Mutating an antibody Fv against an Arm DNA-binding domain-containing protein from Alistipes

A lysine on a target helix, with an acidic residue close by, is the most distinctive feature of this site: a binder must offer it negative charge without crowding the neighboring acid. The target is an Arm DNA-binding domain-containing protein from Alistipes, and the chain shown may be one domain of it. The binder is an antibody Fv, with a heavy chain (HC) and a light chain (LC). Every gain, loss or unchanged result described here is a computational estimate, as are the structures; none was measured.

Target sequence: MNTSVSAMLFTSKTLANGEHPLMLRLTKNRKLKYISLHLSLNAQYWDAKKGRPRRHCPNREKIIALIEQKIREYEE
Starting binder, HC then LC: VH: QVQLVESGPGRVKPSQTLSLTCTVSGDSVSNTDASWNWIRQPAGKELEWIGRIAYPFFTYYNPSLKSRVTISVDRSKNEFSLTLNSVTAADTAVYFCGRYGFLRAFDYWGQGTLVTVSS VL: AIQMTQSPSTLSASVGDRVTITCRASQDIDNELAWYQQKPGKAPKLLIYDATSLQSGVPTRFSGSGSGTEFTLTISSLQPDDFASYYCQQNYDSYTFGRGTKVEIK

The two are predicted to dock like this:
Amino acid sequence: MNTSVSAMLFTSKTLANGEHPLMLRLTKNRKLKYISLHLSLNAQYWDAKKGRPRRHCPNREKIIALIEQKIREYEE
Amino acid sequence: QVQLVESGPGRVKPSQTLSLTCTVSGDSVSNTDASWNWIRQPAGKELEWIGRIAYPFFTYYNPSLKSRVTISVDRSKNEFSLTLNSVTAADTAVYFCGRYGFLRAFDYWGQGTLVTVSS
Amino acid sequence: AIQMTQSPSTLSASVGDRVTITCRASQDIDNELAWYQQKPGKAPKLLIYDATSLQSGVPTRFSGSGSGTEFTLTISSLQPDDFASYYCQQNYDSYTFGRGTKVEIK
Repeated sequence: MNTSVSAMLFTSKTLANGEHPLMLRLTKNRKLKYISLHLSLNAQYWDAKKGRPRRHCPNREKIIALIEQKIREYEE
Repeated sequence: QVQLVESGPGRVKPSQTLSLTCTVSGDSVSNTDASWNWIRQPAGKELEWIGRIAYPFFTYYNPSLKSRVTISVDRSKNEFSLTLNSVTAADTAVYFCGRYGFLRAFDYWGQGTLVTVSS
Repeated sequence: AIQMTQSPSTLSASVGDRVTITCRASQDIDNELAWYQQKPGKAPKLLIYDATSLQSGVPTRFSGSGSGTEFTLTISSLQPDDFASYYCQQNYDSYTFGRGTKVEIK
């Protein structure tokens, strides 16, 4: 039971438009893996402590729903 | 068994709008492990990525084309579409649709459709 | 945009030859590179993803190497089915392709 899943903004990579890739971070059996959500966001819209978009993020509810769906898929 | 098929007119007049549709079978355009892409290849020239759409349907475009491109999805038909405005002869190419999978590559491609821009 | 410089543009080879194709990125792209094979009138076919990983169903004579800015596709012993054009593609940002390498019968 050594699996954890969380959403993160991958700030170590900055795209030409100034945004960062949105990723799932998987840890399974002490191995780390990043899975793309095929999206990018500006850092001003990301709450790193909560692992979700901030209140004023465009399309916030859709992004939260996607994150929750993906977390459920990998927690099984 | 994933299959992508491009459809649309083979000829478009200069300054008009190019419109293509990709029909997806064996997968869903709402698949969160993939993005849905348009790529083109002029005769004897390099492949050029045009843009993508990914669930919950955000779009990302090649900066060189961004001002002229729209990509959209029709979930009920399991299709995604390309609109390219104000075309010129330089837009003549074979247009492919492609799935970008979780393996970080285009793993499925349509057969391609030639679009010729001429008067 | 990230430019991909691919060489050579054309390569003549015989069945059984070892073939090497190179691709250079205009910036560090880590391992975010794929290789494709394309035959005339057909769509590209994925060979290699993440610079070195062989796609399922691709013969083991194909291999990829490199990271950062310089990448290589190798065909260890060329077969008749391998006469085609080959393209690299970076997926780091705004996906760009190399100009291709045509592998022809000598």

Residues are numbered sequentially along each chain, not by an antibody scheme. The lysine is target K70, and the nearby acid is E73. In the starting model, HC D33 in CDR-H1 formed a salt bridge with K70 but also sat near E73, while HC T32 hydrogen-bonded to K70 and rested on L66. CDR-H2 covered the greasy center: Y55 lay on L66, P56 on L39 and K62, F58 on L39, N59 and I63, and Y60 on L39, with its side chain hydrogen-bonded to the backbone of S40. HC S35 touched H38. On the light chain, E32 paired with K13, Y92 held K13 through its backbone and ring, and D93 lay against L15 while its side chain bonded to the backbone of A16.

Trial 1, HC Y100D + LC Y92N against the parent sequence: predicted much worse. HC Y100, in CDR-H3, had only brushed H38, whereas LC Y92, in CDR-L3, gripped K13. The model gave no reliable placement for either new side chain. Asparagine is smaller than tyrosine and lacks its ring, so it probably covered K13 less well, though the two mutations cannot be separated.

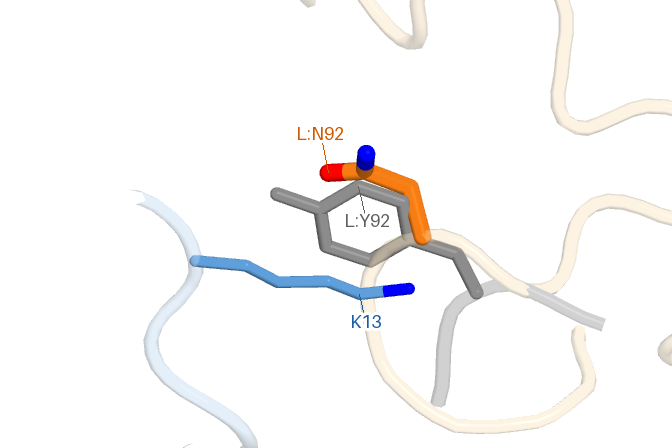
LC Y92N beside target K13, with the old side chain in gray, the new one in orange and the target residue in blue. The close-ups each come from a single predicted structure, whose polar contacts are dashed; the text goes by what most predictions agree on, which may be fewer bonds.

Owing to HC P56G + Y60F, trial 2's complex was predicted to weaken. Both positions are in CDR-H2. G56 lost the contact with L39 and K62, and F60 now sat only loosely near L15 and N17. Phenylalanine has no hydroxyl, which likely explains the lost bond to S40. Y55 gained contacts with L37 and H38, but S35 let go of H38 and F58 of N59.

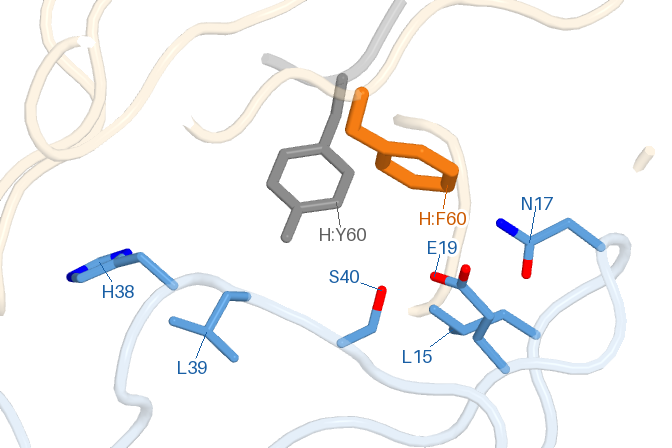
HC Y60F with target residues L15, N17, E19, H38, L39 and S40.

Should the binder carry HC Y100R + LC D93F, as in trial 3, its affinity for the target was predicted to fall sharply. Y100 had made little contact, but LC D93 held the backbone of A16 and touched L15. Neither replacement could be placed with confidence. Phenylalanine cannot make a side-chain hydrogen bond, so the link to A16 was probably lost.

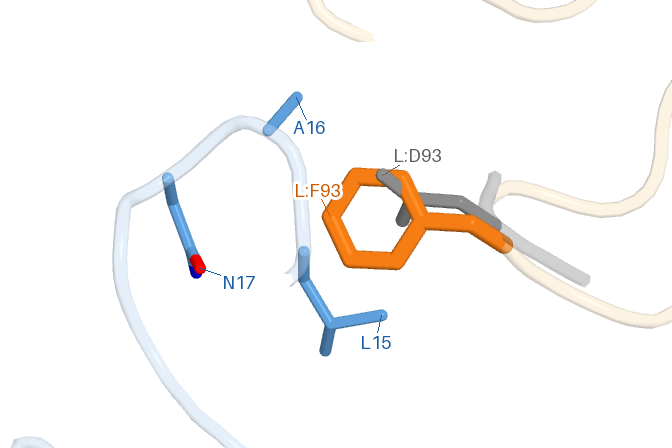
LC D93F, laid onto the earlier design's pose, with target residues L15, A16 and N17.

Trial 4, HC T32V + LC D93P against the parent sequence: predicted much worse. T32, in CDR-H1, had bonded to K70 and rested on L66, and D93 again stood to lose its bond to A16. The model did not settle on a trustworthy arrangement. Neither valine nor proline has a polar side chain, so both hydrogen bonds were probably forfeited.

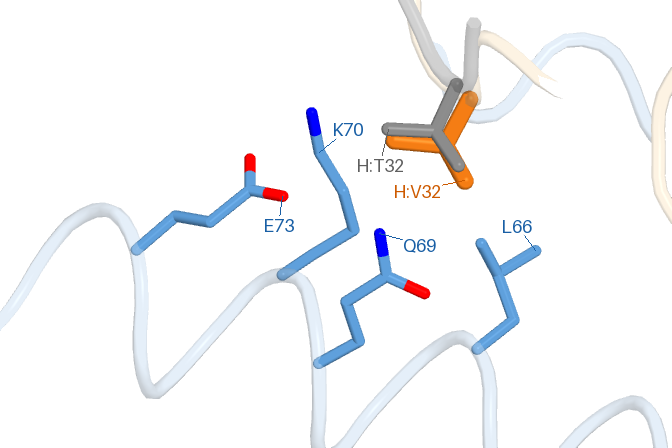
HC T32V, laid onto the earlier design's pose, with target residues L66, Q69, K70 and E73.

Owing to HC A54L + Y60V, trial 5's complex was predicted to weaken greatly. In CDR-H2, A54 had only grazed H38, while L54 lay firmly on H38 and L39. V60, however, made no lasting contact; it is smaller than tyrosine and has no hydroxyl, a likely reason for the loss. R52 gained a bond to the backbone of H38, and F57 and F58 reached K62, but S35, Y55 and P56 gave up contacts with H38, L66 and K62 respectively.

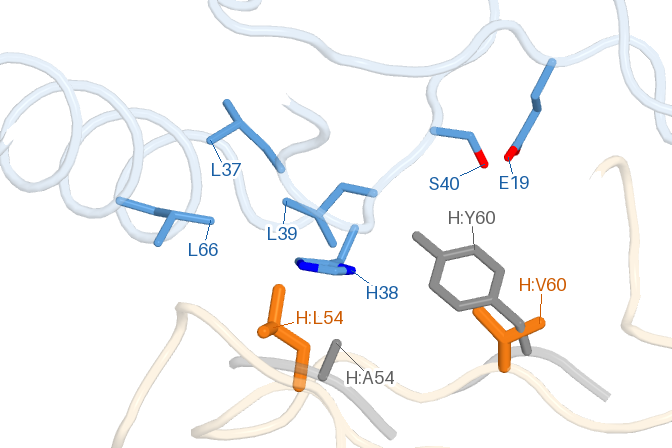
HC A54L and Y60V with target residues E19, L37, H38, L39, S40 and L66.

Should the binder carry HC R52Q + LC D93V, the trial 6 pair, its affinity for the target was predicted to fall sharply. R52, in CDR-H2, had only skimmed H38, so D93 had more to lose. No dependable pose emerged. Valine is nonpolar and could not replace the aspartate's bond to the A16 backbone, which may account for part of the drop.

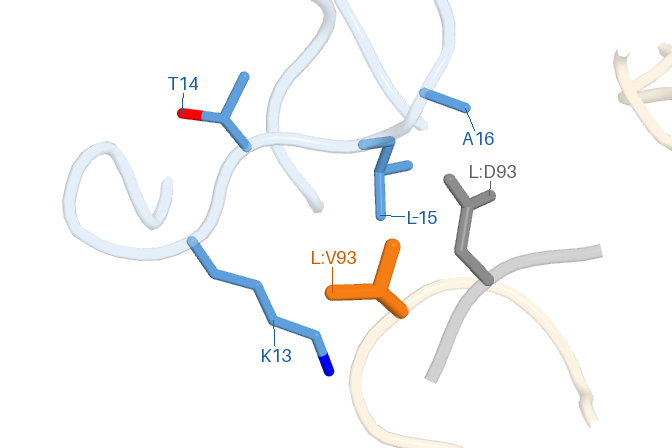
LC D93V with target residues K13, T14, L15 and A16.

Trial 7, HC D33G + Y60V against the parent sequence: predicted worse. G33 kept only slight contact with H38 and K70, and V60 again lost L39 and S40. Glycine carries no charge, so the salt bridge to K70 disappeared, a plausible cause of the decline alongside the change at 60. P56 picked up L66, apparently too little to compensate.

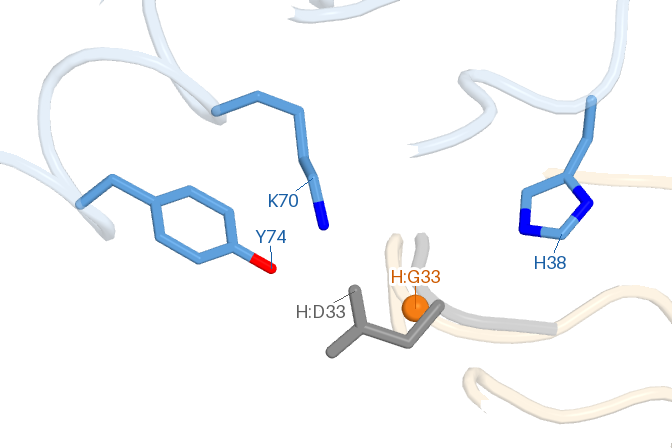
HC D33G with target residues H38, K70 and Y74.

Owing to HC Y60W + LC Y92D, trial 8's complex was predicted to weaken greatly. The parent residues held L39 and S40 on one side of the site and K13 on the other. Neither new side chain had a reliable position. Tryptophan is bulkier than tyrosine and may not have fitted the space at 60; the aspartate's negative charge near K13 evidently did not rescue the pair.

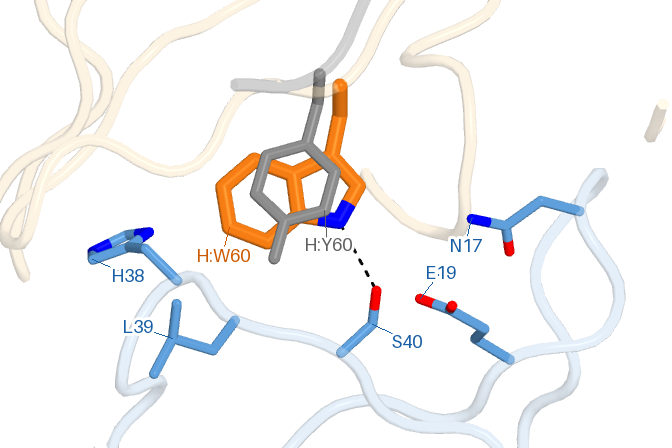
HC Y60W with target residues N17, E19, H38, L39 and S40.

Should the binder carry HC A54V + P56G, tested in trial 9, its affinity for the target was predicted to fall. V54 only grazed H38 and L39, and G56 lost contact with L39 and K62. F57 gained N59 and K62, and Y100 gained H38, while S35 lost H38. Glycine has no side chain to cover the target, but given the gains elsewhere, the contacts do not fully explain the result.

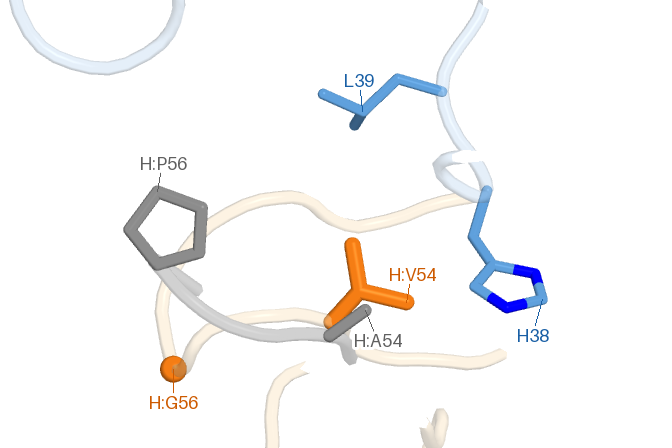
HC P56G and A54V, with the old binder laid onto the new pose, beside target residues H38 and L39.

Trial 10, HC Y60F + LC Y92K against the parent sequence: predicted much worse. Y60 had bonded to the S40 backbone, and Y92 had covered K13. The model was unsure of both replacements. A lysine at LC 92 would put positive charge beside the positive K13, so repulsion is a reasonable suspicion.

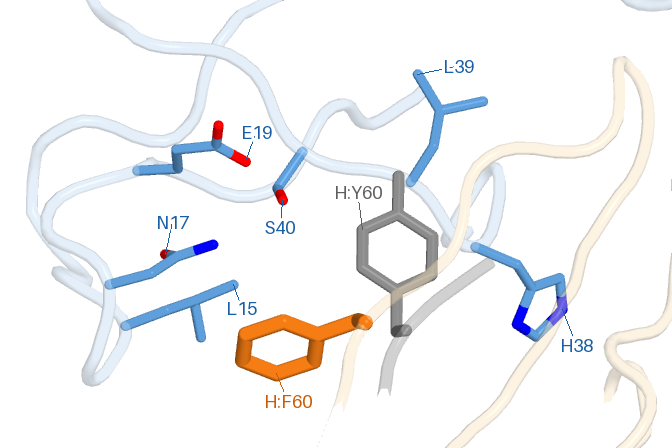
HC Y60F with target residues L15, N17, E19, H38, L39 and S40.

Owing to HC F58T + LC D93V, trial 11's complex was predicted to weaken. The binder adopted a different pose, in which T58, in CDR-H2, touched A65 and Q69 and hydrogen-bonded to Q69, instead of covering L39, N59 and I63. V93 made no lasting contact. Threonine is smaller and more polar than phenylalanine, so it probably could not hold the original greasy patch.

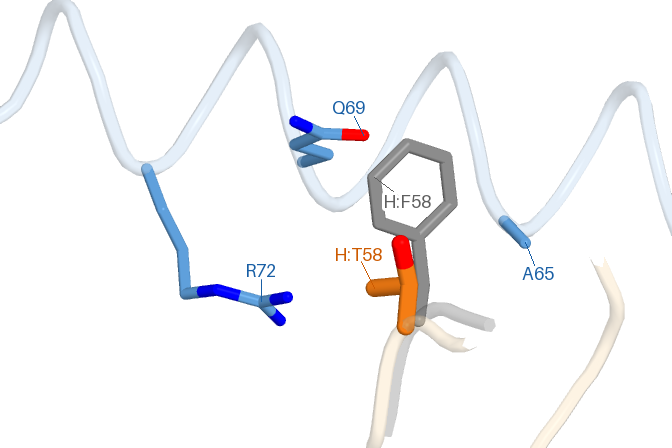
HC F58T, with the old binder laid onto the new pose, beside target residues A65, Q69 and R72.

Should the binder carry HC S35Y + P56W, as trial 12 proposed, its affinity for the target was predicted to fall. Y35, in CDR-H1, lay on H38 and hydrogen-bonded to both its backbone and its side chain. Y55 gained L39 and a bond to the L37 backbone, F57 gained N59, and D33 moved away from E73. W56 lost its contacts. With so much gained, the contacts do not explain the drop.

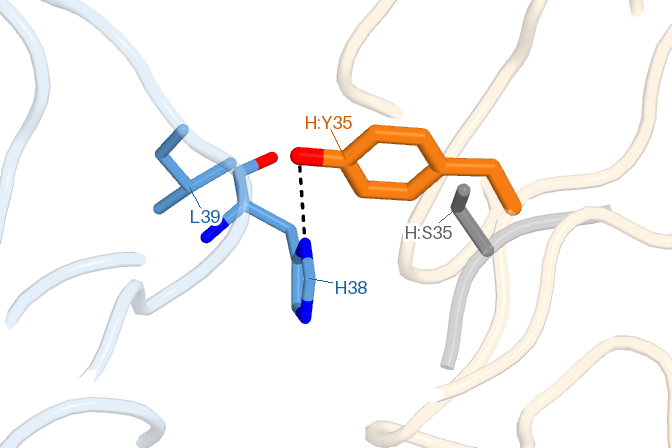
HC S35Y with target residues H38 and L39.

Trial 13, HC A54L + P56L against the parent sequence: predicted better, so this pair became the new parent sequence. L54 lay on H38 and L39, which A54 had been too short to cover; that larger greasy surface may have helped. L56 made no lasting contact. The pose shifted: T32 gained a backbone bond to K70 but left L66, R52 and Y55 bonded to the backbones of H38 and L37, D33 moved away from E73, and S35 lost H38. The two mutations were not tested apart.

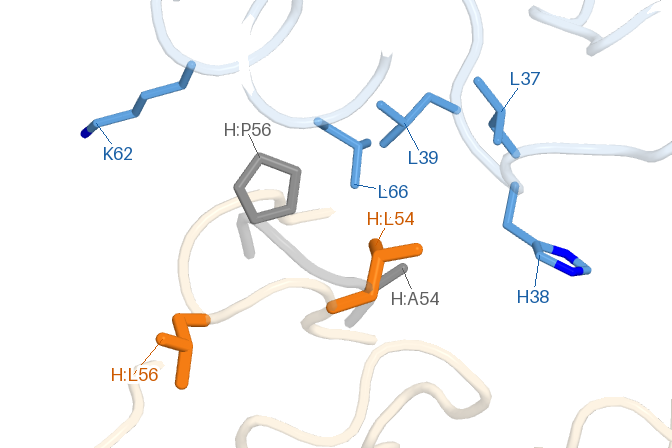
HC A54L and P56L with target residues L37, H38, L39, K62 and L66.

Owing to HC F57A + LC Y92H, trial 14's complex was predicted to weaken greatly relative to that new parent. F57, in CDR-H2, had rested on N59 and K62; A57 touched neither. H92 kept both the backbone bond and the contact with K13. Alanine is probably too small to reach K62. The bonds from T32's backbone, R52 and Y55 were also lost, D33 again neared E73, and T32 and L56 picked up L66 and K62.

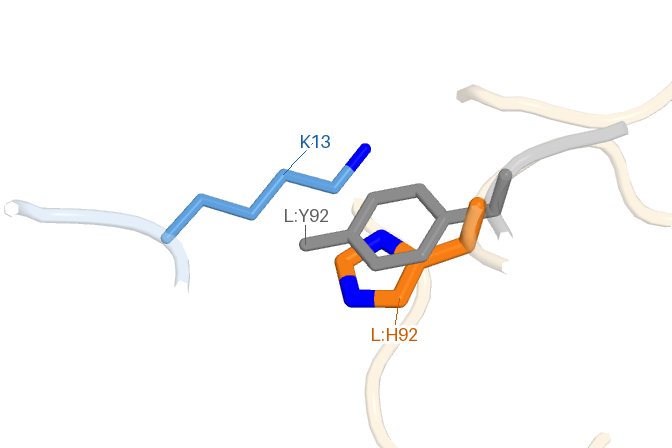
LC Y92H beside target K13.

Should the binder carry HC F57L + L103S, the trial 15 pair, its affinity for the target was predicted to rise, and the parent sequence was updated again. L57 kept K62 but gave up N59. Position 103, in CDR-H3, had no lasting target contact before or after. Leucine is still large and greasy enough to cover the lysine's carbon chain, which may be why the change was tolerated. D33 came back near E73, so the contacts do not show where the gain arose.

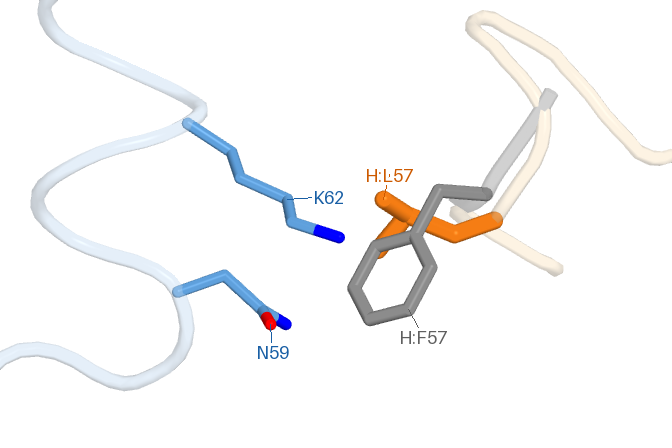
HC F57L with target residues N59 and K62.

Trial 16, HC L57Y + Y60W against the parent sequence: predicted much worse. Y57 still covered K62, and F58 gained it too. W60, by contrast, lost both L39 and the bond to S40. Tryptophan's extra bulk probably did not suit position 60, although Y57 cannot be ruled out as a contributor.

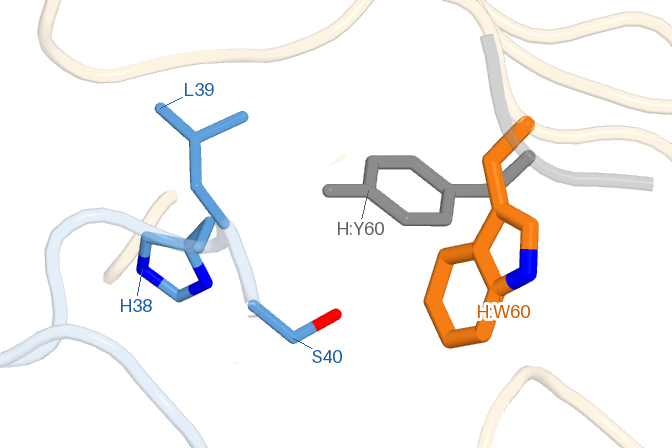
HC Y60W with target residues H38, L39 and S40.

The best design was therefore the one from trial 15, carrying HC A54L + P56L + F57L + L103S with an unchanged light chain. It was predicted to be far better than the starting binder, with a confidently modelled interface.

Final binder, HC then LC: VH: QVQLVESGPGRVKPSQTLSLTCTVSGDSVSNTDASWNWIRQPAGKELEWIGRILYLLFTYYNPSLKSRVTISVDRSKNEFSLTLNSVTAADTAVYFCGRYGFSRAFDYWGQGTLVTVSS VL: AIQMTQSPSTLSASVGDRVTITCRASQDIDNELAWYQQKPGKAPKLLIYDATSLQSGVPTRFSGSGSGTEFTLTISSLQPDDFASYYCQQNYDSYTFGRGTKVEIK

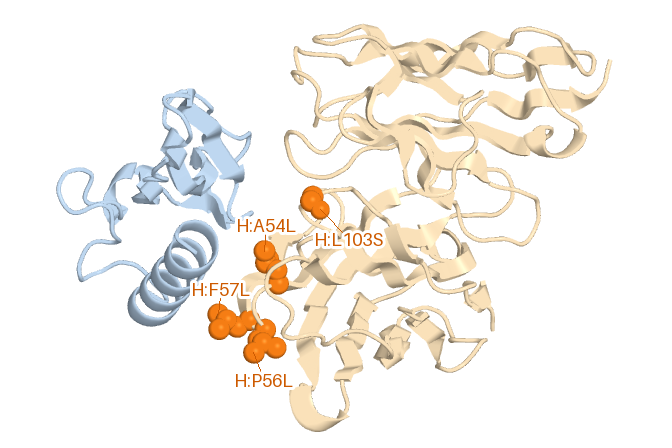
The whole final complex, with the target in pale blue, the binder in pale orange and the side chains that differ from the start as orange spheres.

The predictions favor a binder that answers this site in three places. At the helix, HC 33 should be acidic to pair with K70, and HC 32 should be able to hydrogen-bond to it; each was changed only once, alongside another mutation, so this is a lean rather than a proof. Across the center, HC 60 seems to need tyrosine: phenylalanine, valine and tryptophan all appeared in weaker predicted designs, though never alone. HC 58 favors a large aromatic over L39 and I63. HC 54 favors leucine over H38 and L39, but only with Y60 in place, since A54L + Y60V fared badly. HC 57 favors leucine on K62, and alanine looks too small. Leucine at HC 56 came with a gain but made no lasting contact, so its role is unclear.

On the light chain, D93 should stay, because phenylalanine, proline and valine cannot make its bond to the A16 backbone. Y92 should also stay over K13, away from added positive charge; even histidine, which kept the contacts, came with a large predicted loss, though F57A was present too. Most of all, avoid trading the polar groups that hold S40, A16 and K70 for purely greasy ones, and do not judge a mutation by its contact list alone: S35Y + P56W gained several contacts and was still predicted to be worse.